# Reading a nanobody interface on glutaredoxin-5, variant by variant

The target is a fungal mitochondrial monothiol glutaredoxin-5: MSRIFNLTKHAALRTGPFVRLQSRWLSDATKAAIEKEIKGNDVCVFMKGTPDEPMCGFSRATVTILTVQGVRNFKGVNVLEDPDLRSGIKEYSQWPTIPQVYVKGEFVGGCDIMLNMHKSGELESLLVKEGLIEPMTEASAADESTTGDKKGSS

The starting binder is a 122-residue nanobody: QVQLQESGGGLVQAGGSLRLSCAASGTIRNADIAGWYRQAPGKERELVAGIFSTGLTEYADSVKGRFTISRDNAKNTVYLQMNSLKPEDTAVYYCAVYFISRGRPVTVYNYWGQGTQVTVSS

A model of the two together, with the target as the first chain:
Amino acid sequence: MSRIFNLTKHAALRTGPFVRLQSRWLSDATKAAIEKEIKGNDVCVFMKGTPDEPMCGFSRATVTILTVQGVRNFKGVNVLEDPDLRSGIKEYSQWPTIPQVYVKGEFVGGCDIMLNMHKSGELESLLVKEGLIEPMTEASAADESTTGDKKGSS
Amino acid sequence: QVQLQESGGGLVQAGGSLRLSCAASGTIRNADIAGWYRQAPGKERELVAGIFSTGLTEYADSVKGRFTISRDNAKNTVYLQMNSLKPEDTAVYYCAVYFISRGRPVTVYNYWGQGTQVTVSS
Repeated sequence: MSRIFNLTKHAALRTGPFVRLQSRWLSDATKAAIEKEIKGNDVCVFMKGTPDEPMCGFSRATVTILTVQGVRNFKGVNVLEDPDLRSGIKEYSQWPTIPQVYVKGEFVGGCDIMLNMHKSGELESLLVKEGLIEPMTEASAADESTTGDKKGSS
Repeated sequence: QVQLQESGGGLVQAGGSLRLSCAASGTIRNADIAGWYRQAPGKERELVAGIFSTGLTEYADSVKGRFTISRDNAKNTVYLQMNSLKPEDTAVYYCAVYFISRGRPVTVYNYWGQGTQVTVSS
């Protein structure tokens, strides 16, 4: 006996609003394009705009954080040029916002995660571990304090 | 472990307002993003508004200036104030919270409510 259903189709219809749409908004082509970028670049940022011309404050902040950390050669991918990429990267990472940062093919986070990791020193540790920057020395730490408004406020 | 329950949906005429509430059964004060999504018939789910742990907010272009997200950590609740509603705002609205593990590898955990219907008549 199909007890859970008494063949009462209404029970199946109650599984919710997601039943009607299993669309593949992450196509094989879009997935392949994403993987090419994240595997082909040590640091890759899917962002609004480009690293030279970020088009939102979150993308600008993310680029700034990477630059301050000493990452000189990261790839910026402008999702505004490709709506399929813009929605596809969110499905790929299961993270709902832009920007998205990948290091050595692994998703790291968006703007707020990057900021928190930067403040905690966790981002420097990750980048040093991956061989992408050199460890900060005592002299280098003194120099970094001149970059402006990031003080030891929370 | 977090359970989310939306409320405040319903039928409203174009130009009207609704306020959605999302009550959480577990703490959401350390969620990296808390937000509202919607899914209209025949369309993909989209982020409507998000509020980051830093207090920064993000809105879909189609709702900017009309919708306001806020969070009350003491009440463990996220709100979406929806003003100047249009028929194209008709959708099921979902509350969601996202957590990101800071270990290696990075892992995203997310929790969703059951959804609340918003219908805007012309």

The site includes the target's Q94–T97 loop, its E106–V108 strand, and helical residues such as F58, D112 and I113. Numbering runs sequentially along each chain, with no antibody scheme. Mutations are always in the binder, and each variant is built on and compared with the incumbent, the best design so far.

All structures and outcomes here are computed, and none has been tested at the bench.

## P105L + V106L

What affinity change is expected?

Result: A decrease.

In CDR3, P105 grazes target E106 while V106 rests on target F107. With two leucines, no reliable pose emerges. Losing proline's rigidity or crowding F107 could be responsible.

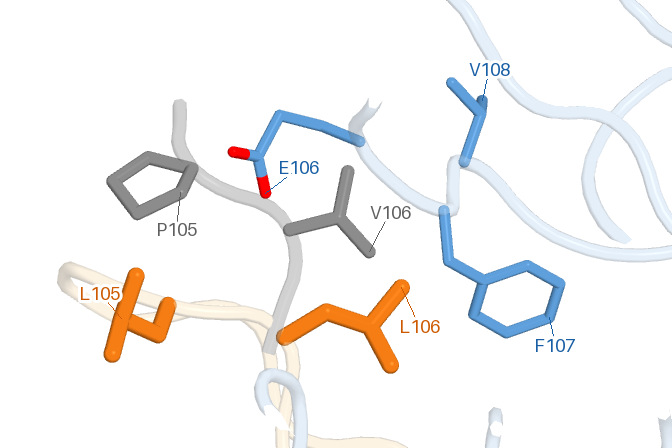
P105L + V106L by target E106, F107 and V108, with old side chains gray, new ones orange and target residues blue. The close-ups each come from a single predicted structure, whose polar contacts are dashed; the description keeps to bonds found in a majority of the models.

## F52R + I100L

Is this variant predicted to bind more tightly than the incumbent?

Result: No, less tightly.

F52 in CDR2 lies against target F58, T97 and D112, and I100 in CDR3 against target W95, F107 and I113. The variant has no dependable placement. Adding charge and changing branching may disturb these largely hydrophobic contacts.

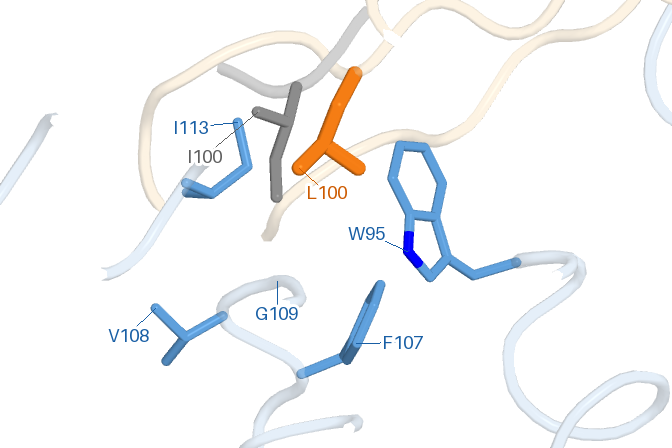
I100L near target W95, F107 and I113.

## L56D + V106E

Is predicted binding impaired?

Result: Yes, it is.

L56 in CDR2 covers target F58, and V106 covers target F107. Both become acids, and the pose turns uncertain. Carboxylates are costly to bury against aromatic faces, a likely reason.

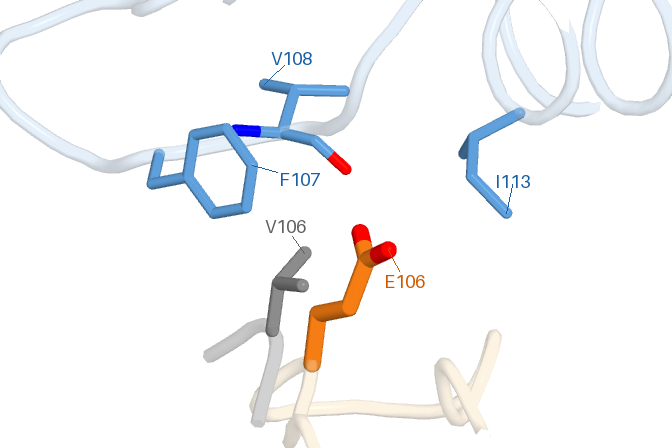
V106E, laid onto the earlier pose, near target F107, V108 and I113.

## F52Y + R104T

Would this variant be expected to outcompete the incumbent?

Result: No, it would plausibly lose.

F52 gains a hydroxyl, while R104 in CDR3 gives up the charge behind its salt bridge to target E130. No convincing pose remains to separate their effects.

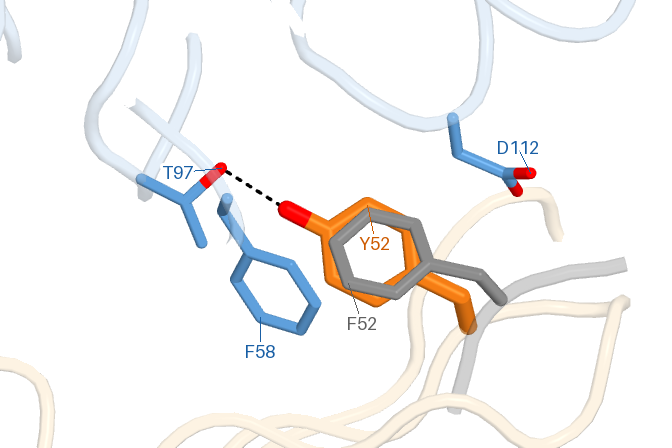
F52Y near target F58, T97 and D112.

## D32Q + I100F

Should this pair raise or lower predicted binding?

Result: Lower it, most likely.

D32 in CDR1 touches target W95 and I113, close to the like-charged target D112. Glutamine should ease that repulsion, but phenylalanine may be too bulky at 100. The pose is too uncertain to tell.

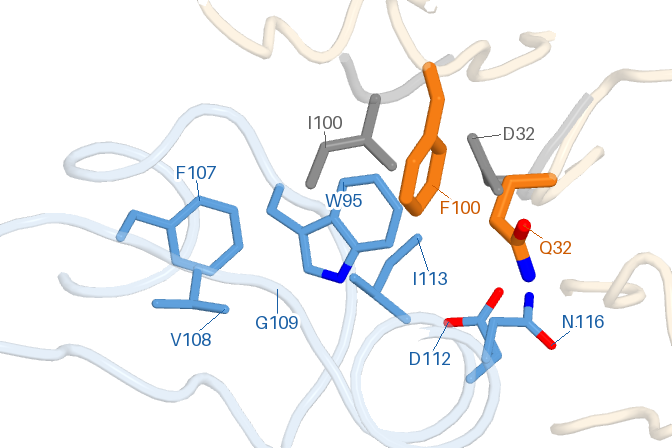
D32Q + I100F, laid onto the earlier pose, near target W95, F107, D112 and I113.

## I33L + T57L

How is affinity expected to change?

Result: It increases.

In CDR1, leucine 33 keeps isoleucine's contacts with target W95 and P96. Position 57 in CDR2 only brushes target F58, before and after. The binder shifts, bringing its F52 onto target W95 and taking its V108 off. That reseating may explain the gain, and both mutations carry forward.

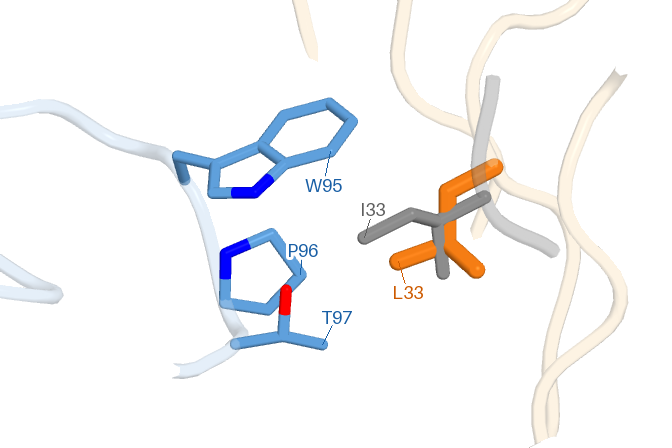
I33L beside target W95, P96 and T97.

## T54I + Y98K

Does this variant bind more tightly in the prediction?

Result: No, less tightly.

Position 54 in CDR2 leaves target D112 for L115 and N116 as the pose moves. In CDR3, lysine 98 retains tyrosine's contacts with target W95 and P96 and hydrogen-bonds to the target's Q94 backbone. That bond may not repay the loss of a flat ring or of the hydroxyl at 54.

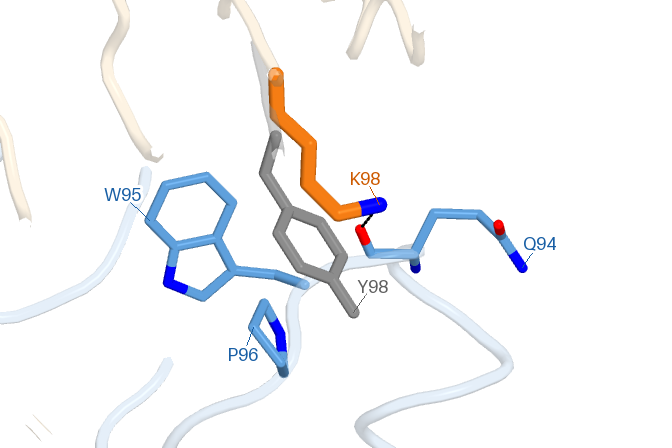
Y98K beside target Q94, W95 and P96.

## T54S + I100V

Does this pair impair modelled binding?

Result: Not at all; it enhances it.

Each side chain loses one carbon. Valine 100 still meets target W95 and I113, while position 54 goes from pressing on target D112 to skimming D112 and N116. Less bulk may let the binder settle, and its E58 now reaches target T97. Both mutations join the incumbent.

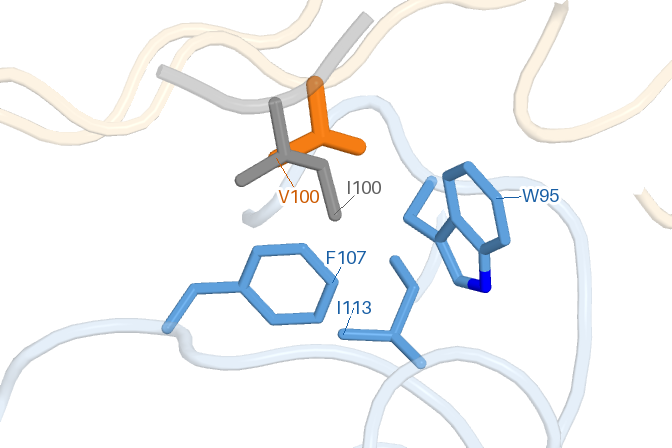
I100V near target W95, F107 and I113.

## Y98M + V108T

In a predicted contest for the target, would this variant beat the incumbent?

Result: No, it would probably lose.

Methionine 98 keeps target P96 but lets go of W95. In CDR3, threonine 108 keeps target F107 and trades valine's Q94 contact for a hydrogen bond to the target's S93 backbone. Again, new hydrogen bonding seems not to offset lost packing.

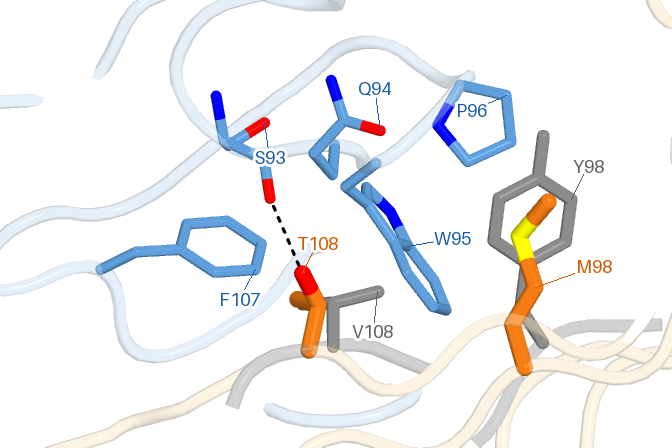
Y98M + V108T among target S93, Q94, W95, P96 and F107.

## L33V + E58Y

Would this pair be expected to raise or lower binding?

Result: Lower it, and by a lot.

Valine 33 holds target W95 but no longer reaches P96. Tyrosine 58 in CDR2 hardly meets target F58, where glutamate lay against both F58 and T97. The binder moves and its F52 also loses T97, suggesting a looser grip on the target loop.

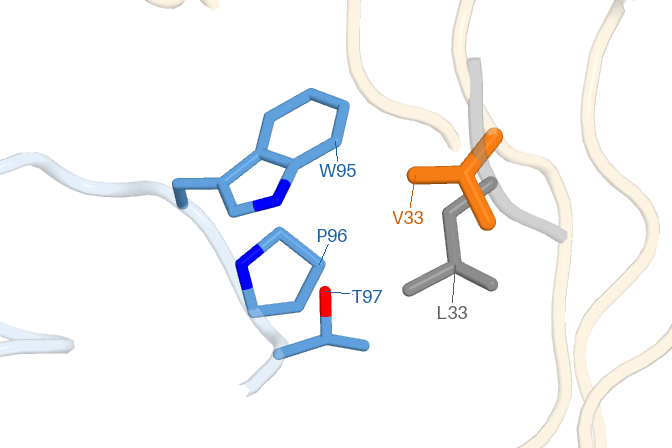
L33V beside target W95, P96 and T97.

## D32E + L33V

What is the expected effect on affinity?

Result: A large decrease.

Both positions touch target W95 in the incumbent, and L33 also covers P96. Lengthening the acid while shortening its neighbor leaves no credible pose. This second setback involving L33V casts suspicion on valine without isolating it.

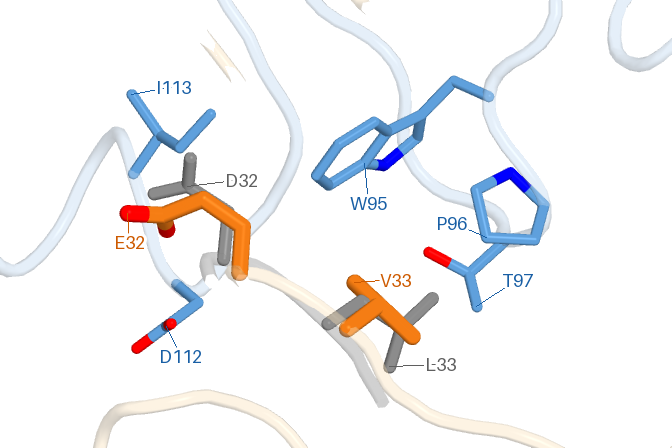
D32E + L33V near target W95, P96 and D112.

## F52M + R102G

Is tighter binding predicted?

Result: No, much weaker binding.

Methionine 52 keeps target T97 and D112 but loses both aromatic partners, F58 and W95. In CDR3, R102 lies against target V108 and hydrogen-bonds to its backbone, whereas glycine makes no lasting contact. Either loss could be costly.

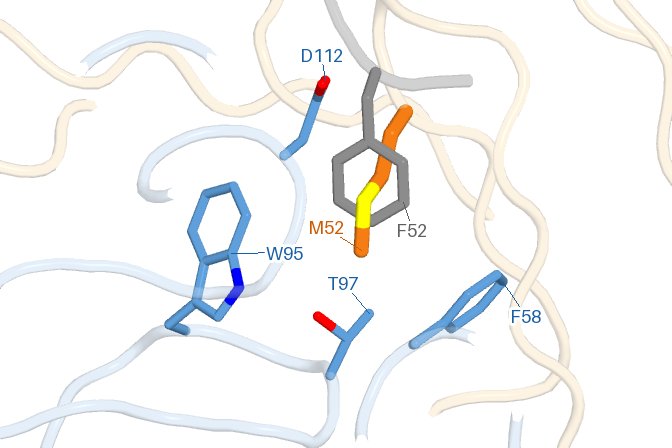
F52M near target F58, W95, T97 and D112.

## E58A + P105V

Is binding expected to suffer?

Result: Yes, it is impaired.

Alanine 58 drops glutamate's contacts with target F58 and T97. Valine 105, like proline, just grazes target E106. The visible loss is at 58, though a more flexible CDR3 could contribute.

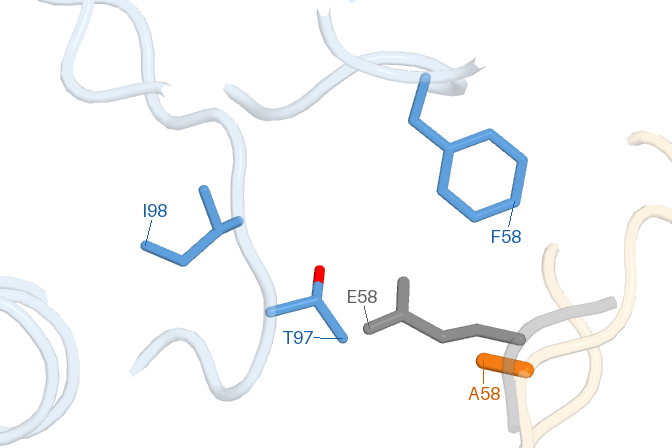
E58A near target F58, T97 and I98.

## Y98K + V108A

Would this variant outcompete the incumbent, as modelled?

Result: No, it would plausibly lose by a wide margin.

Y98 covers target W95 and P96, and the binder's V108 sits against target Q94 and F107. Removing the ring and trimming the valine probably weakens neighboring supports together, and no trustworthy pose survives.

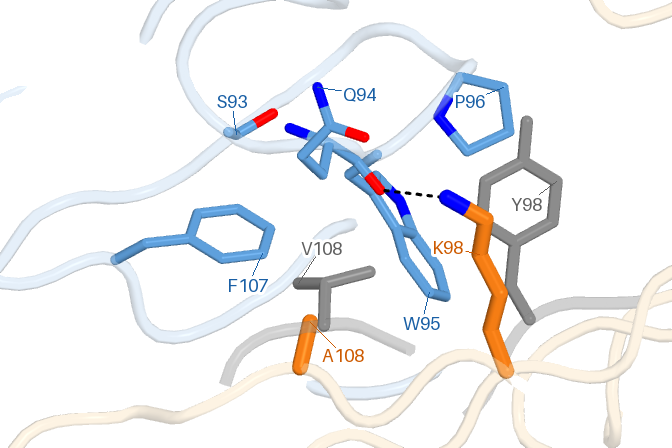
Y98K + V108A among target Q94, W95, P96 and F107.

## F52Y + V106I

Is predicted binding raised or lowered?

Result: Most likely lowered.

Tyrosine 52 hydrogen-bonds to target T97 but loses target F58. Isoleucine 106 moves from target E106 and F107 to target V108, and the framework's Y37 leaves target P96. Even conservative additions appear to upset the packing.

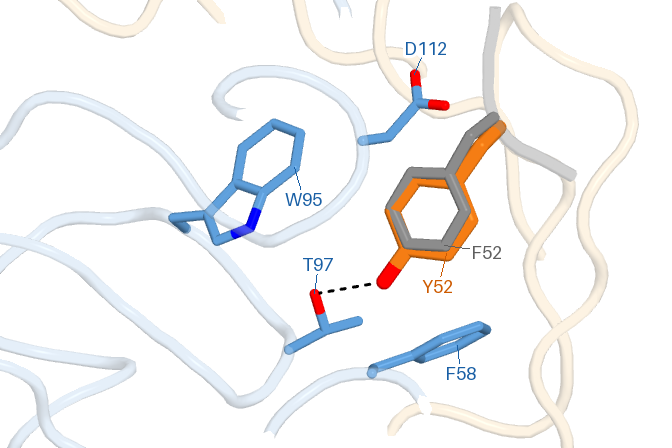
F52Y beside target F58, W95, T97 and D112.

## F52R + L57R

What happens to expected affinity?

Result: It falls sharply.

F52 contacts target F58, W95, T97 and D112, while L57 is peripheral. With two arginines, the binder finds no clear placement. Nearby D112 offers an opposite charge, but these largely aromatic surroundings probably suit phenylalanine better.

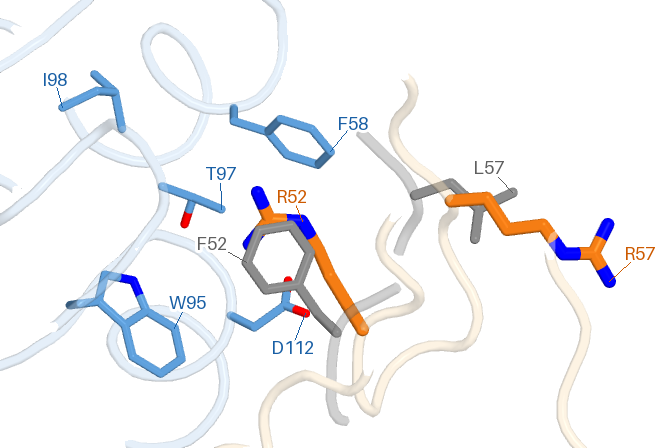
F52R + L57R near target F58, W95, T97 and D112.

## L56W + V108W

Is this variant modelled as a tighter binder than the incumbent?

Result: No, a far weaker one.

L56 rests on target F58, and the binder's V108 on target Q94 and F107. Tryptophans offer more hydrophobic surface but need room for it. No well-defined pose results, perhaps because of crowding.

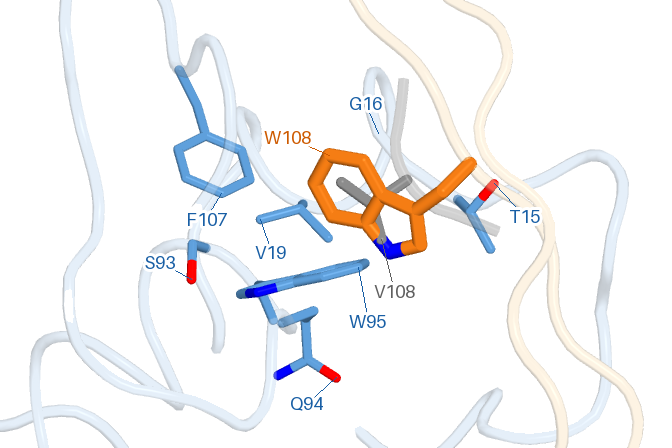
V108W near target S93, Q94, W95 and F107.

## E58D + Y98H

Is predicted binding impaired by this pair?

Result: Not at all; it is greatly enhanced.

Aspartate 58 keeps target F58 while releasing T97. Histidine 98 preserves tyrosine's contacts with target W95 and P96 using a smaller ring. The pose shifts, and the binder's N110 gains a hydrogen bond to the target's Q94 backbone. Compact side chains may allow a better fit, though neither mutation can claim the gain alone. Both are kept.

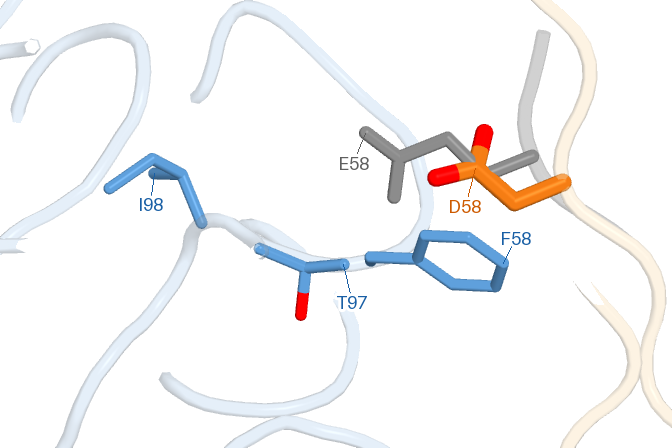
E58D near target F58, T97 and I98.

## The final design

The best design carries I33L + T54S + T57L + E58D + Y98H + I100V. It has a confidently modelled interface and far better predicted binding than the start.

Its sequence is: QVQLQESGGGLVQAGGSLRLSCAASGTIRNADLAGWYRQAPGKERELVAGIFSSGLLDYADSVKGRFTISRDNAKNTVYLQMNSLKPEDTAVYYCAVHFVSRGRPVTVYNYWGQGTQVTVSS

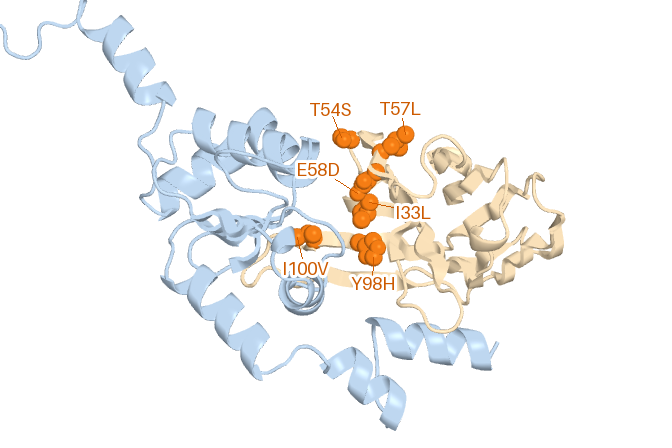
The final complex, with the target pale blue, the binder pale orange and side chains that differ from the start as orange spheres.

## What this target wants

The predictions favor close packing around target W95 and P96, supplied by the binder's L33, Y37 and a ring at 98, where the best design has histidine. Compact valines at binder positions 100, 106 and 108 cover target F107, with V100 also meeting W95 and I113. Target F58 is best served by binder F52 and a short acid at 58. Every variant replacing F52 fares worse.

Small polar groups suit the edges. Binder S53 and S54 hydrogen-bond to target D112, while N110 reaches the target's Q94 backbone. The starting salt bridge to target E130 is absent from the final model, so it seems dispensable.

The predictions discourage extra bulk at 100, 106 and 108, charge at 52 or 106, valine at 33, flexible chains at 98, and trading packing for a hydrogen bond. Because every variant changes two residues, these preferences are inferences from pairs.